# Minibinder variants against molybdopterin synthase sulfur carrier subunit

The target was the molybdopterin synthase sulfur carrier subunit from Alphaproteobacteria.

Target sequence: MTRLLYFGKLADIAGGRMREIPAPDHVETISDLIAHIGEADAVLAAALADETVRYAVNEEIVSREAAISNTDEVAFLPPVSGG

Starting binder: SMEEYLRAIDRALRALAPYIDNAEVLAYDRILRYFAIIIRYWMSQGGTEEEAADILNEALEFIEEAKRAVERRRRRR

Backbone model:
């Protein structure tokens, strides 16, 4: 199971702060994960894909091209400020 | 100061530690650690406390929720 953490306004959109989901084999990056989430919740996926959103895998800030596995923890971090 | 938020998070994490096998406590632990990561990241970018006010206020709310969860575990009935 991949653990998903949502922060700030993203948590409001997701309806919670933490979820665990199975990640299919074709989900290899954060970008793939966002697309997979969008199969069930297009509004959430659009919010997660916004260019101001930051990503973390296992407590390390990374890009959306970062590789993930089914045992990883992925955090979606909203923009800290406008700018 | 943003350092004060980091210290408050650290205190909350220490208070959660004895109860980490509880699912609710584990969730608070994970979330608080990511708030610390966000705050440290913003500090590393030269960001100000005013610019991060929404995230910092959310962190405070969650710190208080975590404290209440610890108190419930301490008051076993």
């Amino acid at each position: 199971m991949t653990r998903l953490l949502y922060f700030g306004k993203l948590a409001d959109i997701a309806g919670g702060r933490m979820r665990e989901i199975p990640a299919p084999d074709h989900v290899e990056t954060i970008s793939d994960l966002i697309a997979h989430i969008g199969e069930a919740d297009a509004v959430l996926a659009a919010a997660l894909a916004d260019e101001t959103v930051r990503y973390a895998v296992n407590e390390e800030i990374v890009s959306r091209e970062a590789a993930i596995s089914n045992t990883d923890e992925v955090a979606f971090l909203p923009p800290v400020s406008g700018g | 100061s943003m350092e004060e938020y980091l210290r408050a998070i650290d205190r909350a994490l220490r208070a959660l530690a004895p109860y980490i096998d509880n699912a609710e406590v584990l969730a608070y632990d994970r979330i608080l650690r990511y708030f610390a990561i966000i705050i440290r990241y913003w500090m590393s970018q030269g960001g100000t406390e005013e610019e991060a006010a929404d995230i910092l206020n959310e962190a405070l709310e969650f710190i208080e929720e975590a404290k209440r969860a610890v108190e419930r575990r301490r008051r076993r009935r």

All structures and binding effects described here were computed, and none was measured.

## 1. R30N, Y34V and A52E

This candidate made three swaps in the starting binder, the first incumbent. On helix 2, R30 had formed salt bridges with target E59 and E73, while Y34 lay against target L5, F7, A56 and A75 and hydrogen-bonded to E73 and the E59 backbone. A52, on helix 3, had grazed target V80.

Predicted affinity fell sharply, and the incumbent stayed. The candidate could not be placed reliably on the target. Lost helix 2 contacts were a plausible cause, but no single swap could be blamed.

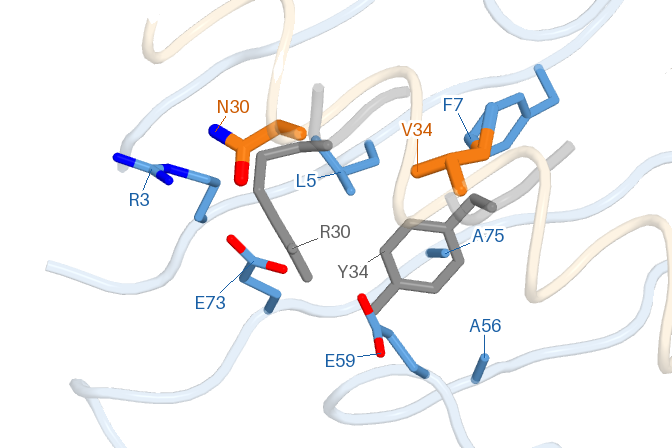
Binder swaps Y34V and R30N, with old side chains in gray, new ones in orange, and target residues including F7, E59 and E73 in blue. Only one of the repeated predictions is pictured each time, with dashes for its possible hydrogen bonds; the discussion ignores those that don't recur across predictions.

## 2. A52F

Binder A52, at the fringe of target V80, became a bulky phenylalanine. Computed binding stayed about level, and the swap was not kept. F52 found no lasting partner, which suggested that the position lay outside the interface. Elsewhere, binder Y41 gained a hydrogen bond to target R54.

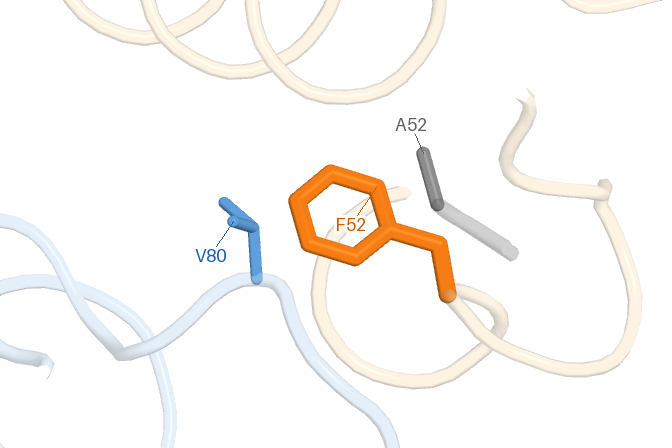
Binder swap A52F, shown with target V80.

## 3. F35D

Aspartate replaced binder F35, a helix 2 residue that had rested on target F7. The candidate came out about even in the prediction and was set aside. D35 only brushed F7, and binder A27 lost its contact with target M18. The aromatic pairing apparently contributed little in this design.

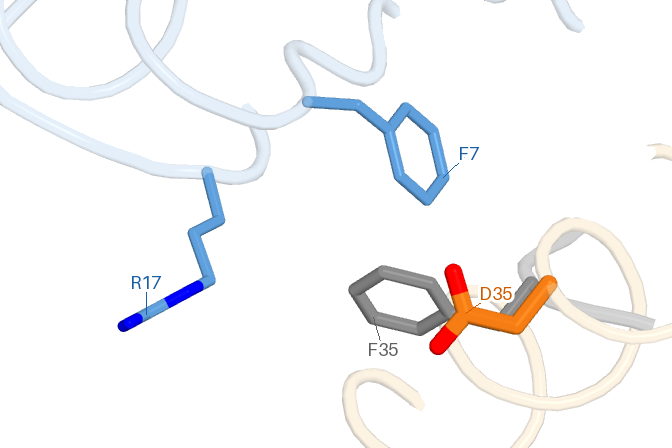
Binder swap F35D beside target F7 and R17.

## 4. Y34N

Binder Y34 became asparagine. Its ring had spanned target L5, F7, A56 and A75, with hydrogen bonds to E73 and the E59 backbone.

Predicted affinity rose greatly, making this candidate the incumbent. N34 kept the contacts with target L5 and F7 and the hydrogen bond to E73, while binder R30 now settled against target R3, M18 and E73. The smaller amide may have let helix 2 seat more closely while still giving the glutamate a polar partner.

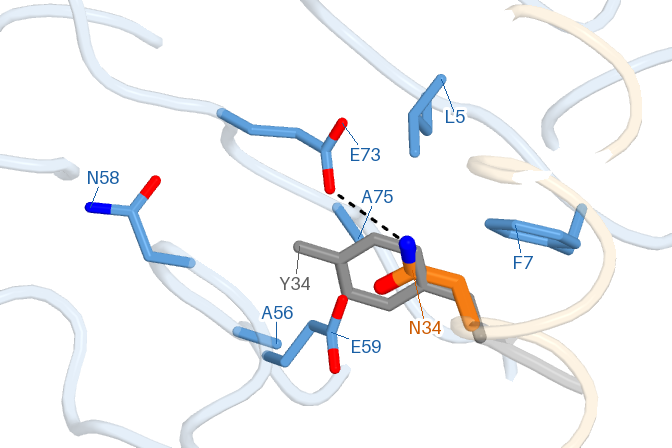
Binder swap Y34N among target L5, F7, E59, E73 and A75.

## 5. L26E, A27M and N34V

Three swaps were made along helix 2. Binder L26 had skimmed target R3, A27 had leaned on target M18, and N34 had met target L5 and F7 while hydrogen-bonding to E73.

Computed binding went far down, and the candidate was dropped. No dependable bound arrangement emerged. Valine's side chain could not have supplied the hydrogen bond, though the added charge at 26 or bulk at 27 might also have mattered.

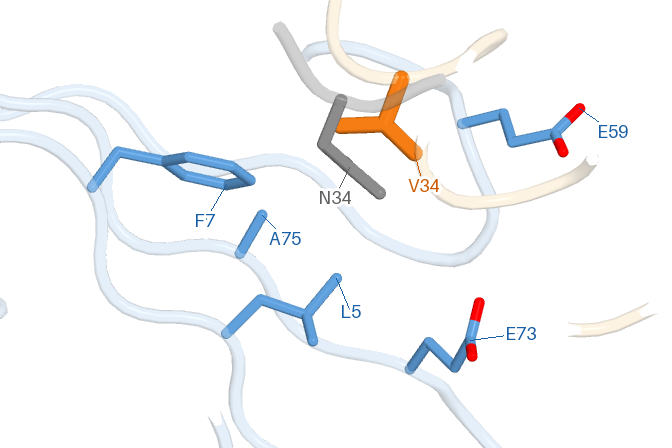
Binder swap N34V with target L5, F7, E59, E73 and A75.

## 6. R30Y

Tyrosine replaced binder R30, which had lain against target R3 and M18 and formed salt bridges with E59 and E73. The candidate came out far behind in the prediction, so arginine stayed. Its position on the target was uncertain. A neutral ring probably could not stand in for a positive charge between the glutamates.

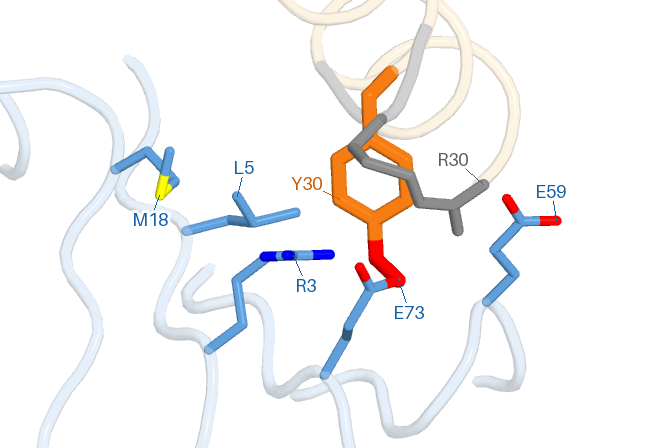
Binder swap R30Y near target R3, M18, E59 and E73.

## 7. F62V

On helix 3, binder F62 had rested against target R17 and was trimmed to valine. Computed binding went up, and the swap joined Y34N in the incumbent. V62 still touched R17, so the contacts did not explain the gain. A compact side chain may simply have fitted more easily beside the long arginine.

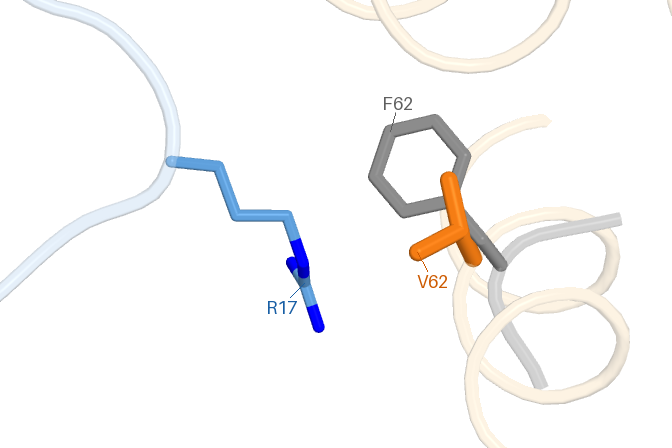
Binder swap F62V next to target R17.

## 8. I37Y

Binder I37, on helix 2 against target E59 and I61, became tyrosine. The swap was expected to hurt and was not retained. Y37 kept those neighbors, reached target E60 and hydrogen-bonded to the I61 backbone, but binder R33 lost its contact with target E59. Making room for the ring may have cost more than the new contacts returned.

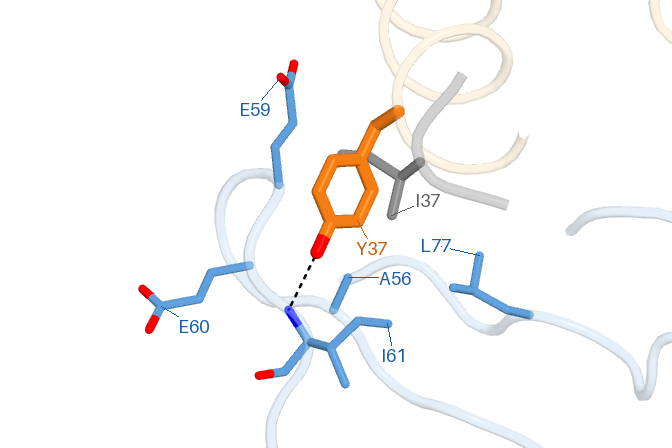
Binder swap I37Y alongside target E59, E60 and I61.

## 9. W42Y

Tyrosine took the place of binder W42, which had covered target V80 and S81 from late in helix 2. Predicted affinity hardly moved, and tryptophan stayed. Y42 still met V80 and hydrogen-bonded to the backbone of target P78 and P79. Either aromatic seemed to suit this loop, perhaps by trading nonpolar surface for hydrogen bonds.

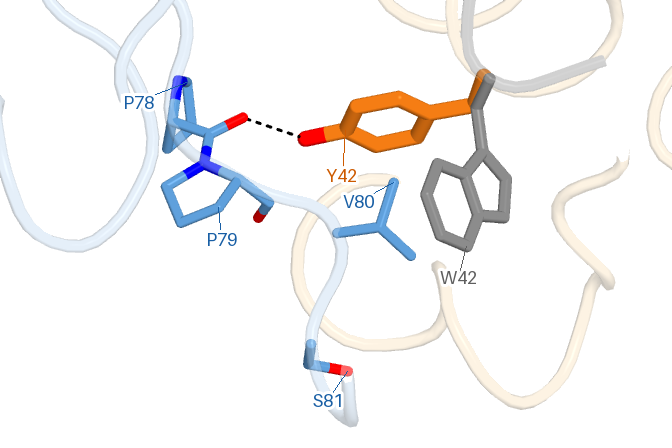
Binder swap W42Y with target P78, P79, V80 and S81.

## 10. R30Y

This swap was repeated on the incumbent carrying V62, where binder R30 still touched target R3 and M18 and paired with E59 and E73. Computed binding went down steeply, and the incumbent held. Y30 lay against target R3 and hydrogen-bonded to it, but the salt bridges were gone. They apparently outweighed any repulsion between binder R30 and target R3.

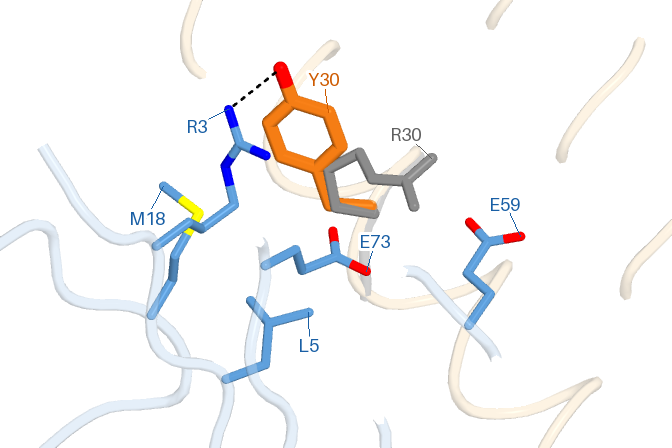
Binder swap R30Y amid target R3, L5, M18, E59 and E73.

## 11. F35L, I37V and G47V

This candidate altered binder F35, which had touched target F7, and binder I37, which had touched target E59 and I61. It also replaced G47, a loop residue with no regular target partner.

It came out ahead in the prediction, and all three swaps were carried forward. L35 and V37 kept their predecessors' partners, V47 reached target V80, and binder W42 lost touch with target S81. The new hydrophobic contact or the slimmer helix face could have helped, but their effects were not separated.

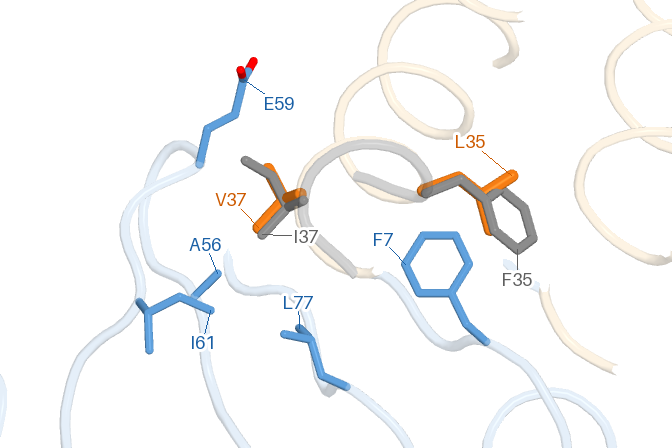
Binder swaps I37V and F35L facing target F7, E59, I61 and L77.

## 12. A27V, R33Y and V37N

On helix 2, binder A27 had contacted target M18, R33 had lain along target E59, and V37 had met target E59 and I61. With all three swapped, predicted affinity fell heavily, and the incumbent remained. No trustworthy complex was obtained, leaving the cause open. Crowding at 27 or 33 was possible, as was a poor match between polar N37 and target I61.

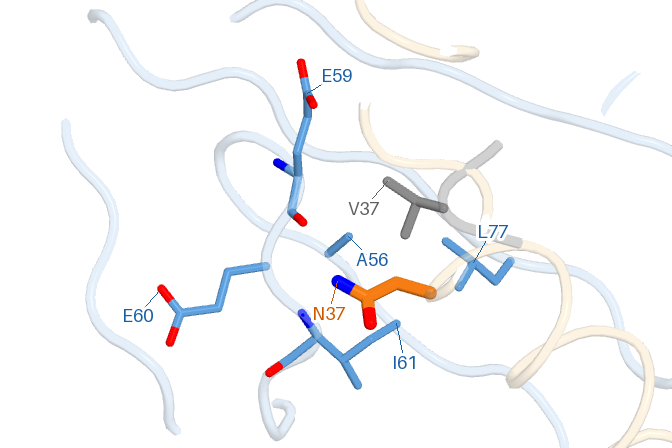
Binder swap V37N, with the variant overlaid on the incumbent's pose, near target E59, E60 and I61.

## 13. N34F

Phenylalanine replaced binder N34, which had touched target L5, F7 and A75 and hydrogen-bonded to E73. The candidate came out behind in the prediction, so asparagine was kept.

F34 spread farther, reaching target A56, N58 and E59, but made no hydrogen bond to E73. Binder Y41 also lost its hydrogen bond to target R54. Together with the tyrosine comparison, this suggested that a small polar group fitted here better than a ring, despite covering less of the target.

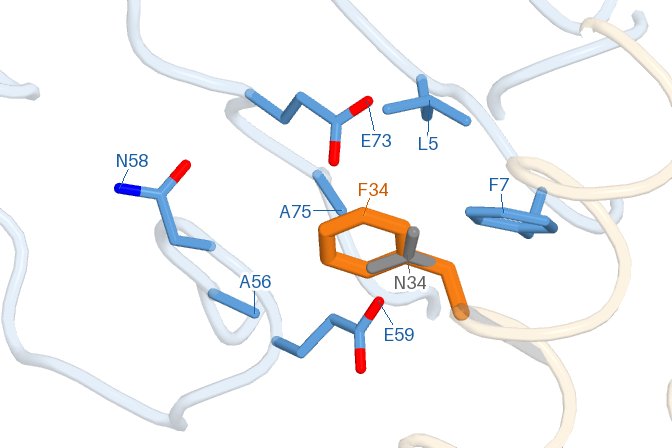
Binder swap N34F among target L5, F7, A56, E59 and E73.

## 14. A53R

Binder A53, on helix 3 with no persistent target contact, became arginine. Computed binding was essentially unchanged, and the swap was left out. R53 did not engage the target either, which probably explained the tie. A salt bridge appeared between binder E61 and target R17 without evident benefit.

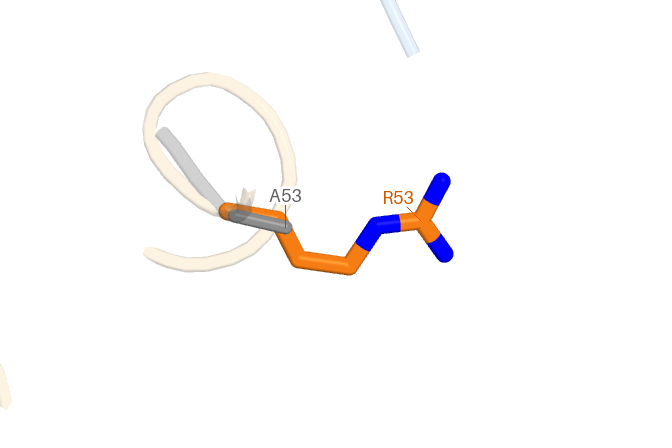
Binder swap A53R, with no target residue near enough to draw.

## 15. E65F

Binder E65, a helix 3 residue salt-bridged to target R17, became phenylalanine. The swap was expected neither to help nor to hurt, and was not adopted. F65 made only glancing contact with R17, but binder E61 formed a salt bridge to that arginine and binder E58 moved against it. These neighbors may have compensated.

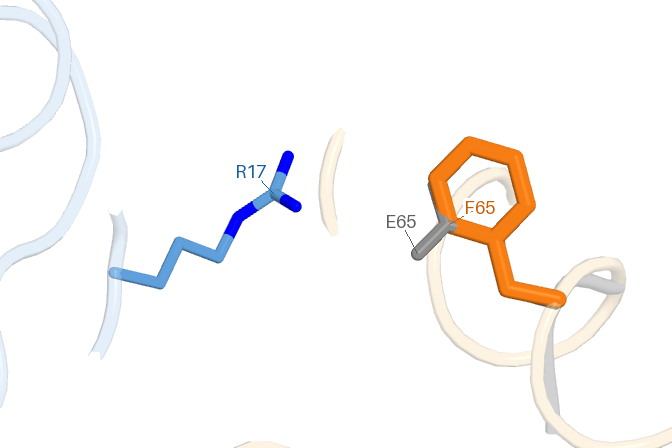
Binder swap E65F beside target R17.

## 16. K67I

Isoleucine replaced binder K67, a helix 3 residue without a stable target partner. Predicted affinity held about steady, and lysine stayed. I67 likewise remained unengaged, consistent with a position outside the interface. Binder V37 slipped off target I61 at no apparent cost.

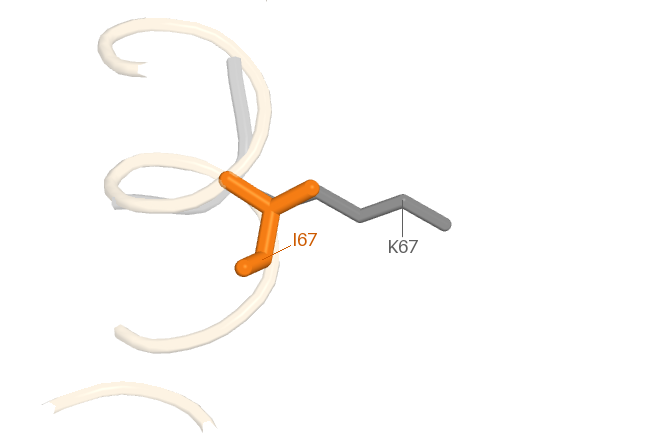
Binder swap K67I, with no target residue within drawing range.

## 17. Y41V

Binder Y41, on helix 2, became valine. It had rested on target R54 and I61 and hydrogen-bonded to R54. The prediction was roughly a tie, leaving the incumbent in place. V41 retained only I61, which binder V37 no longer touched. The interaction with target R54 therefore seemed dispensable.

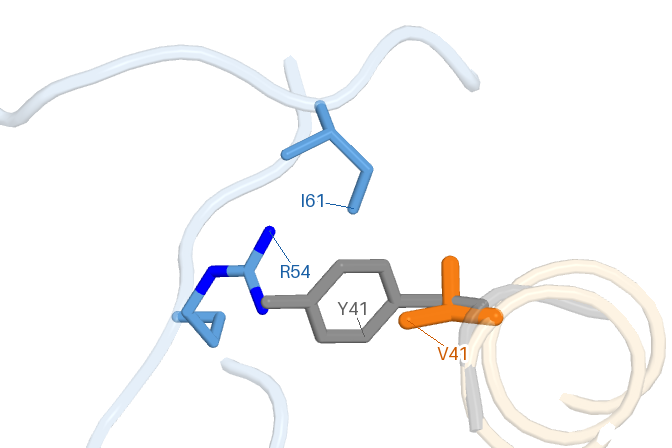
Binder swap Y41V with target R54 and I61.

## 18. R30H

Histidine replaced binder R30, which had sat beside target R3 and formed salt bridges with E59 and E73. The swap was expected to hurt badly and was discarded. H30 touched R3 and hydrogen-bonded to E73 but formed no salt bridge. Shorter and mostly neutral, it probably lacked the reach and charge to pair with the glutamates.

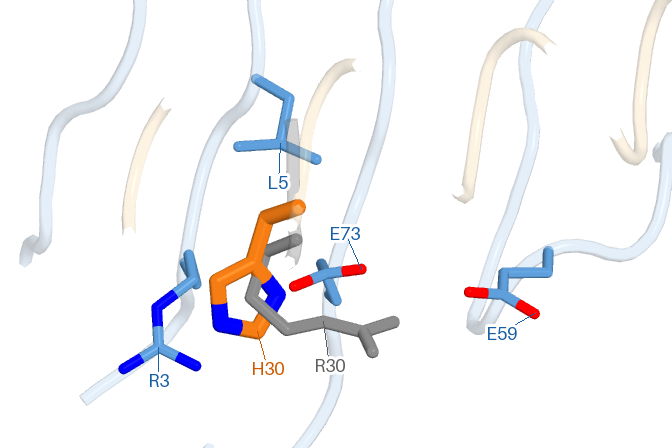
Binder swap R30H near target R3, L5, E59 and E73.

## 19. I31V

Binder I31, on helix 2 against target R17, was shortened to valine. Computed binding showed little change, and isoleucine was retained. V31 still reached R17, although binder V37 lost contact with target I61. The extra carbon of isoleucine appeared to add little.

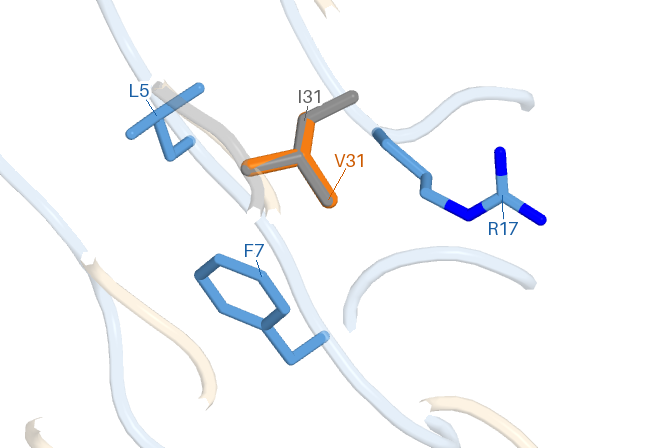
Binder swap I31V with target L5, F7 and R17.

## The resulting design and what the predictions favored

Candidate 11 was the best overall. It carried Y34N, F35L, I37V, G47V and F62V, had a confidently modelled interface, and came out far ahead of the start in the prediction.

Final binder: SMEEYLRAIDRALRALAPYIDNAEVLAYDRILRNLAVIIRYWMSQGVTEEEAADILNEALEVIEEAKRAVERRRRRR

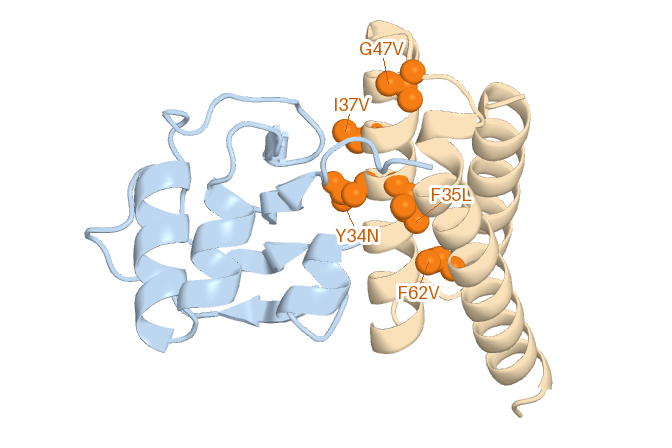
The whole final complex, with the target in pale blue, the binder in pale orange, and side chains that differ from the start as orange spheres.

The predictions favored an interface carried by binder helix 2, above all by positions 30 and 34. Position 30 called for arginine, long and positive, to pair with target E59 and E73. Position 34 did best with asparagine, a small polar residue that hydrogen-bonded to target E73 while resting on L5 and F7.

Around these, the favored binder placed aliphatic side chains at 35, 37 and 38 against target F7, I61 and L77, with an aromatic at 42 and valine at 47 beside target V80. The swaps kept at 35, 37 and 47 were supported only as a group, and 38 was never varied. On helix 3, valine was preferred to phenylalanine at 62, next to target R17. Binder positions 31, 35, 41, 42 and 65 tolerated the single swaps tried, while swaps at 52, 53 and 67 offered no predicted gain.

The predictions argued against giving up the arginine at binder position 30, placing an aromatic ring at 34, or using tyrosine at 37. At 34 and 37, the larger side chains touched more of the target yet lowered predicted affinity.